The starting design was an antibody Fv set against the strands and an adjoining helix of a WYL domain-containing protein from Burkholderiales. Nothing here was measured: the structures and binding outcomes are all predictions.

Target: MRRRKHIKLRLQYSDAQDQPSERTVRPLGCFYWGKVWTLVAWCEARHAFRSFRIDRMVEVQAVEGAGGAFRDEPGKTLADFLRSVLPIDEQARFLPYFE

Starting Fv: VH: EVQLVQSGPELKKPGASVKVSCKASGYTLKKLVLNWVRQAPGQGLEWMGWINFRKGKKTYADDFKGRFVFSLDTSVSTAYLQISSLKAEDTAVYYCERLFYSRNWGQGTLVTVSS VL: DIQVTQSPSSLSASVGDRVTITCITSTDDIDYLNWYQQKPGKVPKLLISGVSVLAPGVPSRFSGSGSGTDFTLTISSLQPEDVATYYCLQNHRKTKTFGQGTKVEIK

Modelled complex:
Amino acid sequence: MRRRKHIKLRLQYSDAQDQPSERTVRPLGCFYWGKVWTLVAWCEARHAFRSFRIDRMVEVQAVEGAGGAFRDEPGKTLADFLRSVLPIDEQARFLPYFE
Amino acid sequence: EVQLVQSGPELKKPGASVKVSCKASGYTLKKLVLNWVRQAPGQGLEWMGWINFRKGKKTYADDFKGRFVFSLDTSVSTAYLQISSLKAEDTAVYYCERLFYSRNWGQGTLVTVSS
Amino acid sequence: DIQVTQSPSSLSASVGDRVTITCITSTDDIDYLNWYQQKPGKVPKLLISGVSVLAPGVPSRFSGSGSGTDFTLTISSLQPEDVATYYCLQNHRKTKTFGQGTKVEIK
Repeated sequence: MRRRKHIKLRLQYSDAQDQPSERTVRPLGCFYWGKVWTLVAWCEARHAFRSFRIDRMVEVQAVEGAGGAFRDEPGKTLADFLRSVLPIDEQARFLPYFE
Repeated sequence: EVQLVQSGPELKKPGASVKVSCKASGYTLKKLVLNWVRQAPGQGLEWMGWINFRKGKKTYADDFKGRFVFSLDTSVSTAYLQISSLKAEDTAVYYCERLFYSRNWGQGTLVTVSS
Repeated sequence: DIQVTQSPSSLSASVGDRVTITCITSTDDIDYLNWYQQKPGKVPKLLISGVSVLAPGVPSRFSGSGSGTDFTLTISSLQPEDVATYYCLQNHRKTKTFGQGTKVEIK
């Protein structure tokens, strides 16, 4: 029986103006926003949550080896992201599925 | 695995032009973004800009707007750096390297500009 | 224009010493920070990507940390083969900037 791994991702991302960038992020979850999927992730360089459109990911690579694994860290989890963006009345509805 | 193979060393006189090549293999060309990096003798690394094979878009660092031109020939999977009106201070090793997971550096091309 | 200040410019340390190199960025919203090692006559080699992720084959004595404007490369126990010049590279939007480099030598 394998346990679930938390693995960082490298992204080659292309923004709306076709500007390329490279990111290494802790992926937290995917969300559907009516027409597009986004990945919510924690970005250590910015010390912040970031959202990335999946259709703008030119390349995605799991970070293998030392430093690629991560564990949920207080303040940097999907539940923490949801608390920061959901109205209080929506939190009771959704947070139990993510804690 | 991406491999980047650069053209050989160049010896040029001031005022001439040079074109350094960087041939990519082992990667889907339309996803490739290459950075150009300069290192003068005994000096640090300088980012010159990038070129995106996807749509040919490019960005130059401020100090490299002018005499430095990036270009592509996708039929041979090759990027080029052209330097016009060469000056002695252009003497340097020029590297190409892949933007994404930049373990993929070319071997460098020494350009020497001397009377 | 993003400024990246790397310190110290050079250092001399004994084998086994802990070595710390810092990069300070002029803005706190950079997207990405890498560390590179360059030995004399060699091409640069990626040590750390994304602030803290070791590249394959890099010894565990190397580590990276930081956020905001302050970023650090640490060598926990300096070895003779670590003699090199070290560079950080930041990415902010569509531009990149190398630090000026730190030359590391053995006493």

Numbering is sequential along each chain. H: and L: mark the heavy and light chains, and unprefixed residues belong to the target.

CDR-H3 lay across Arg10 to Gln12 and Pro20 to Glu22, with CDR-H2 beside Asp18. CDR-L1 faced Arg23 and Arg46, while CDR-L2 reached Ala45 and the loop around Val63. Each mutant was built on, and compared with, the best design so far, the incumbent.

## Mutant 1: H:Y101F + L:R93G

H:Tyr101 packed against Arg10 and hydrogen-bonded to Glu22 through its backbone; L:Arg93 had no stable contact. Computed binding went down. The complex could not be modelled reliably, leaving the cause unclear.

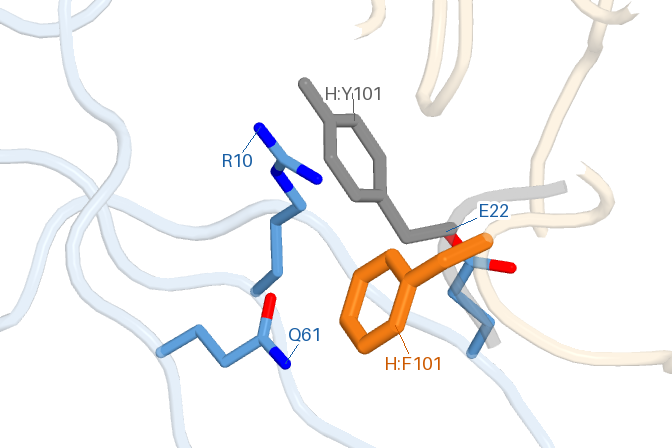
H:Y101F near Arg10, Glu22 and Gln61, with old side chains gray, new ones orange and target residues blue. In every panel, a dashed line is a polar contact in that particular model; the description keeps to bonds found in a majority of the models.

## Mutant 2: H:L99F + L:I30V + L:A55D

H:Leu99 rested on Pro20 and Glu22, L:Ile30 grazed Ala45 and Arg46, and L:Ala55 made no lasting contact. This was a better predicted binder and became the incumbent. H:Phe99 covered Pro20 and Ser21, while the light-chain positions changed little in their contacts. Aromatic rings stack well on proline, a plausible but unisolated contribution.

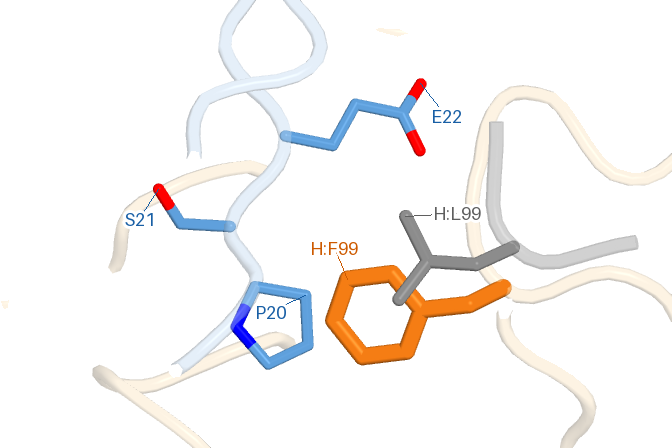
H:L99F with Pro20, Ser21 and Glu22.

## Mutant 3: L:Y32E + L:L33F

L:Tyr32 leaned on Glu22, and L:Leu33 had no steady partner. The pair was predicted to strengthen binding greatly and was carried forward. L:Glu32 hydrogen-bonded to the side chain and backbone of Thr24 and packed against Glu22 and Arg23; L:Phe33 brushed Ala45. L:Lys96 gained a salt bridge to Glu22. This polar network probably outweighed having two glutamates close together.

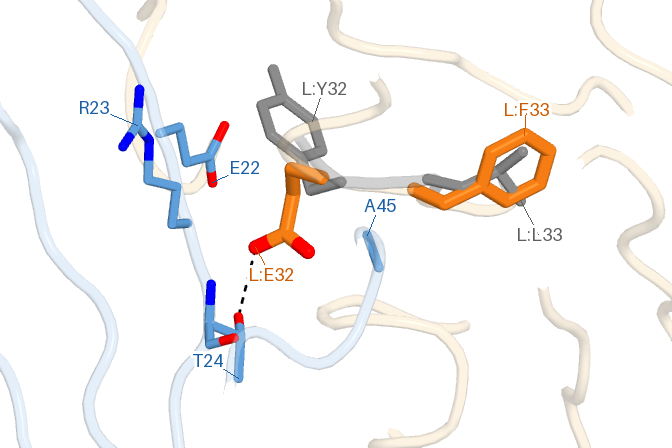
L:Y32E + L:L33F with Glu22, Arg23, Thr24 and Ala45.

## Mutant 4: H:Y101S + L:V30S

H:Tyr101 lay against Arg10, and L:Val30 shared a backbone hydrogen bond with Arg46. Computed binding held about level, so the incumbent stayed. Both serines preserved their positions' backbone bonds. H:Ser101 traded Arg10 packing for a hydrogen bond to Gln61, and L:Ser30 touched Ala45, perhaps offsetting lost salt bridges to Arg46 and Glu22.

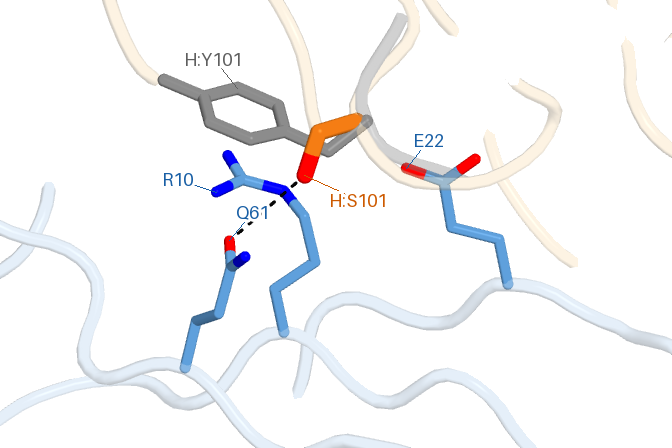
H:Y101S with Arg10, Glu22 and Gln61.

## Mutant 5: H:F99P + L:R93Y

H:Phe99 covered Pro20 and Ser21, while L:Arg93 sat near the similarly charged Arg46. These mutations were expected to reduce affinity. L:Tyr93 found Gln19, but H:Pro99 only skimmed Glu22, and H:Tyr101 left Arg10. Proline probably offered too little surface or distorted the loop.

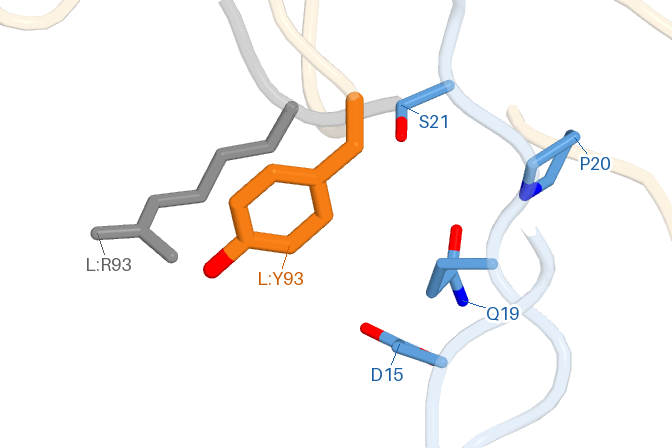
L:R93Y with Asp15, Gln19, Pro20 and Ser21.

## Mutant 6: H:Y101Q + L:S49A

Both original residues met Arg10, H:Tyr101 by packing and framework L:Ser49 by a hydrogen bond. The mutant was a poorer predicted binder. H:Gln101 kept tyrosine's contacts and added a bond to Gln61, whereas L:Ala49 could no longer bond to Arg10, making the missing serine hydroxyl the likelier cause.

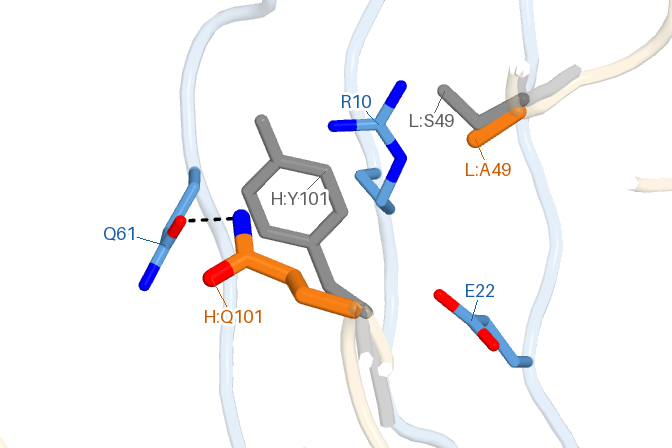
H:Y101Q + L:S49A with Arg10, Glu22 and Gln61.

## Mutant 7: H:F100D + L:G50A

H:Phe100 nestled among Arg10, Leu11, Gln12, Glu22, Glu59 and Gln61; L:Gly50 lightly touched Thr24 and Glu44. Computed binding went down sharply. H:Asp100 engaged only Gln12, and L:Ala50 pressed on Thr24. A short acid seemed a poor substitute for a broad ring amid glutamates, though crowding by alanine may also have hurt.

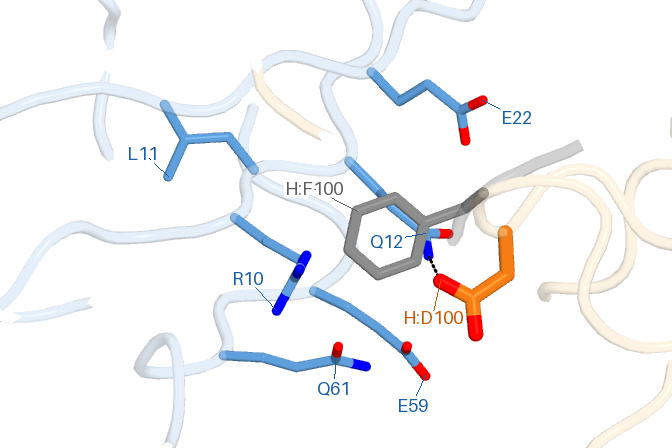
H:F100D with Arg10, Leu11, Gln12, Glu22, Glu59 and Gln61.

## Mutant 8: H:F99W + L:S49D

H:Phe99 sat on Pro20 and Ser21, and L:Ser49 bonded to Arg10. The combination was predicted to weaken binding. H:Trp99 reached no new partners. L:Asp49 formed a salt bridge with Arg10 but also approached Glu22, so repulsion or tryptophan's bulk may have outweighed that gain.

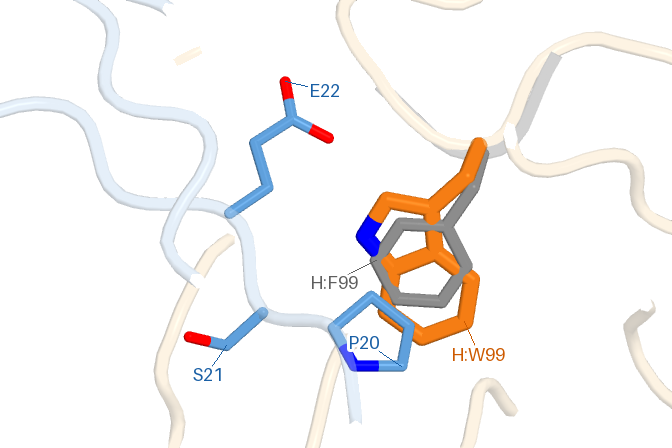
H:F99W with Pro20, Ser21 and Glu22.

## Mutant 9: H:F100K + L:D29P

H:Phe100 spanned the patch between Arg10 and Glu59, and L:Asp29 formed a salt bridge with Arg46. A poorer predicted binder resulted. H:Lys100 paired with Glu59, bonded to Gln61 and touched Gln12, but left Arg10, Leu11 and Glu22. L:Pro29 held Arg46 through packing and a backbone bond. The new contacts apparently could not repay losing both ring and charge pair.

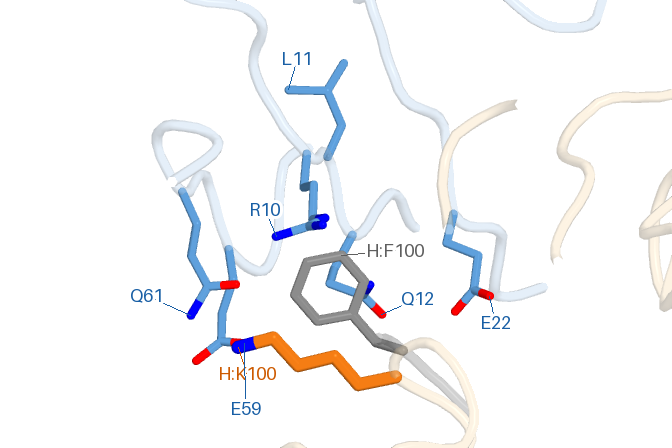
H:F100K with Arg10, Leu11, Gln12, Glu22, Glu59 and Gln61.

## Mutant 10: H:F100Y + L:F33L + L:G50S

H:Phe100 occupied its patch around Leu11, L:Phe33 brushed Ala45, and L:Gly50 skirted Thr24 and Glu44. The trio was expected to reduce affinity substantially. H:Tyr100 shifted toward Pro20 and Ser21, keeping Gln12 and bonding to the Tyr13 backbone. L:Leu33 lost contact, and L:Ser50 packed on Thr24. Either the added hydroxyl or the larger residue at L:50 could have displaced the ring.

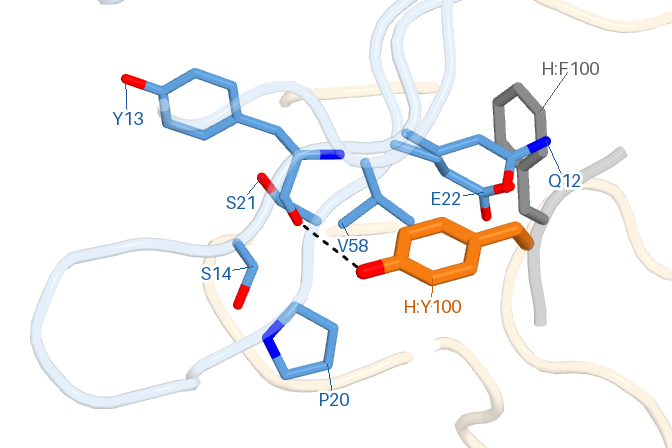
H:F100Y with Gln12, Tyr13, Pro20, Ser21 and Glu22.

## Mutant 11: H:F99Q + H:Y101F

H:Phe99 contacted Pro20 and Ser21, while H:Tyr101 contacted Arg10 and, through its backbone, Glu22. Predicted binding was essentially unchanged, and the incumbent remained. H:Gln99 packed on Pro20 and Glu22 and made a backbone bond to Gln12. H:Phe101 extended its packing to Glu22 and Arg23, possibly compensating for the ring lost at H:99.

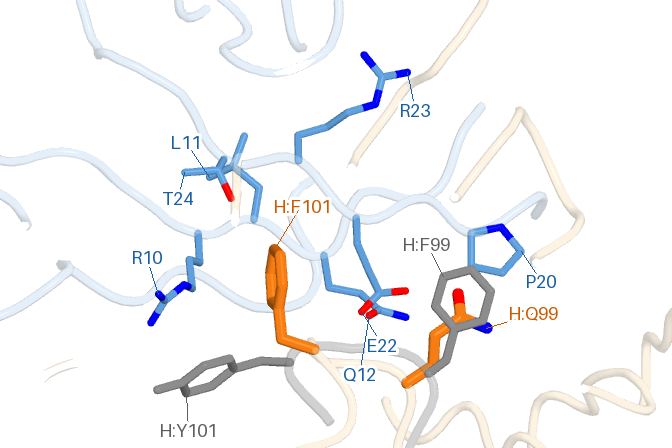
H:Y101F + H:F99Q with Arg10, Gln12, Pro20, Glu22 and Arg23.

## Mutant 12: L:V53K + L:L54M

L:Val53 rested against Val63 and Gly67, and L:Leu54 shared a backbone bond with Ala66. Computed binding fell. L:Lys53 kept valine's partners and bonded to the Glu64 and Ala66 backbones, but L:Met54 lost contact. That loss, or the cost of confining a flexible charged side chain, may have been responsible.

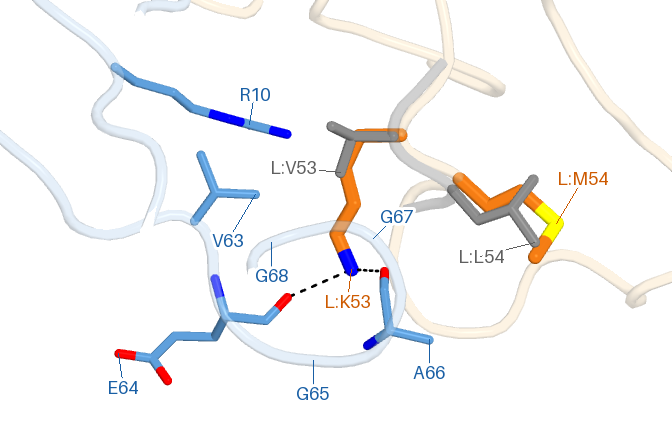
L:V53K + L:L54M with Val63, Glu64, Ala66 and Gly67.

## Mutant 13: H:F99Y + L:V53I

H:Phe99 lay over Pro20 and Ser21, and L:Val53 over Val63 and Gly67. Together the mutations were predicted to weaken binding. H:Tyr99 added Glu22 packing and a bond to the Pro20 backbone, while L:Ile53 lost Gly67 and L:Val30 lost its Arg46 bond. Slightly larger residues may have disturbed the fit, though the contacts gave no clear explanation.

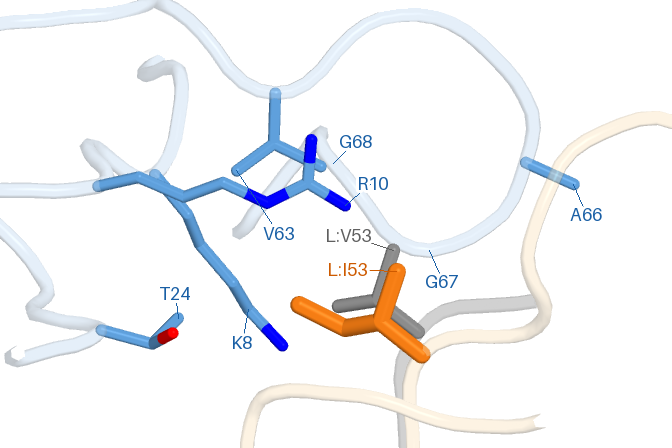
L:V53I with Val63, Ala66 and Gly67.

## Mutant 14: L:D31P + L:G50I + L:K96G

L:Asp31 formed salt bridges with Arg23 and Arg46, L:Lys96 paired with Glu22, and L:Gly50 lay close to Thr24 and Glu44. This was a far poorer predicted binder. L:Pro31 made only glancing contacts, L:Gly96 had no steady ones, and L:Ile50 pushed against Arg10 and Thr24. Losing the charge pairs probably hurt, and again a large drop accompanied replacing L:Gly50.

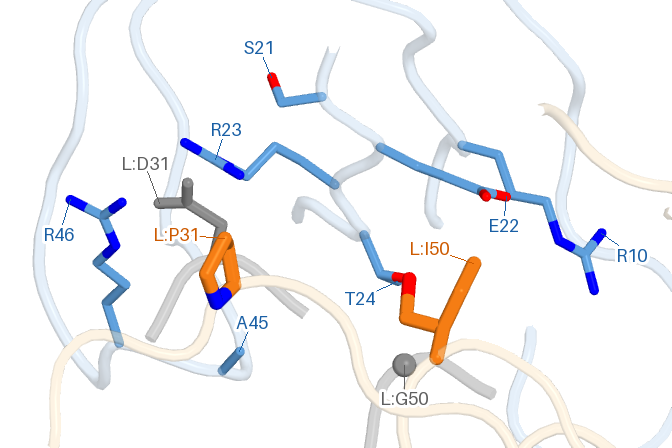
L:D31P + L:G50I with Arg10, Glu22, Arg23, Thr24, Ala45 and Arg46.

## Mutant 15: H:Y101F + H:R103K

H:Tyr101 packed on Arg10 with its backbone bonded to Glu22; H:Arg103 had no regular partner. The pair was expected to enhance affinity and became the incumbent. H:Phe101 kept those contacts and also packed on Glu22 and Arg23, while L:Ser49 and L:Gly50 bonded to Thr24. H:Lys103 merely approached the positive Arg10, so better ring packing seemed the likelier benefit. This also suggested that L:R93G, or the earlier background, lay behind mutant 1's predicted loss.

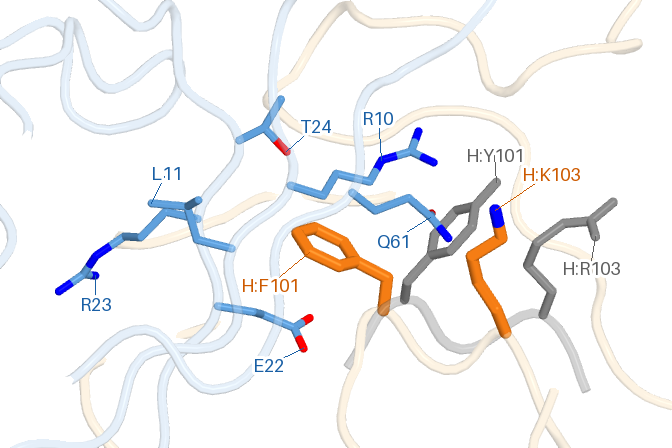
H:Y101F + H:R103K with Arg10, Glu22, Arg23 and Thr24.

## What the target wanted

Mutant 15 was the best overall and a far better predicted binder than the start. It carried H:L99F + H:Y101F + H:R103K and L:I30V + L:Y32E + L:L33F + L:A55D.

Final Fv: VH: EVQLVQSGPELKKPGASVKVSCKASGYTLKKLVLNWVRQAPGQGLEWMGWINFRKGKKTYADDFKGRFVFSLDTSVSTAYLQISSLKAEDTAVYYCERFFFSKNWGQGTLVTVSS VL: DIQVTQSPSSLSASVGDRVTITCITSTDDVDEFNWYQQKPGKVPKLLISGVSVLDPGVPSRFSGSGSGTDFTLTISSLQPEDVATYYCLQNHRKTKTFGQGTKVEIK

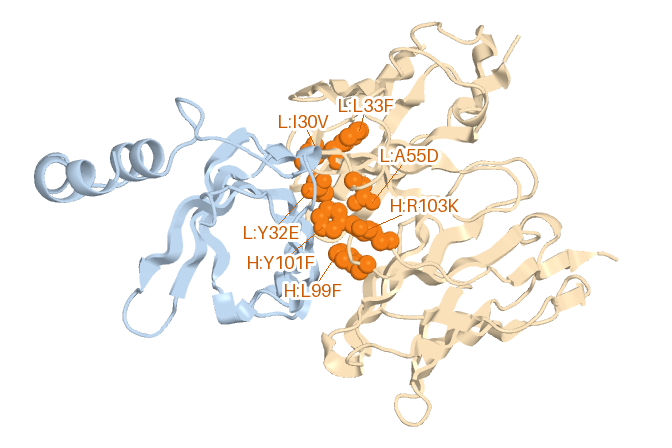
The final complex, target pale blue and binder pale orange, with side chains differing from the start as orange spheres.

The predictions favored a phenylalanine-rich CDR-H3: H:Phe99 on Pro20, H:Phe100 across Arg10 to Gln12, Glu59 and Gln61, and H:Phe101 against Arg10, Glu22 and Arg23. H:100 looked the strictest, since glutamine at H:99 and serine at H:101 each appeared in a mutant that held level.

Around those rings, they favored matched polar partners: acidic L:Asp29 and L:Asp31 at the Arg23 and Arg46 patch, L:Glu32 for Thr24, L:Lys96 for Glu22, and the small L:Ser49 hydroxyl for Arg10. In the final model, L:Asp55 also paired with Arg10, and basic CDR-H2 residues met Asp18.

Because mutations always came in groups, individual effects remained inferences. The predictions argued against any side chain at L:50, charged residues or tyrosine at H:100, proline or larger rings at H:99, enlarging L:Val53, and giving up the light chain's salt bridges.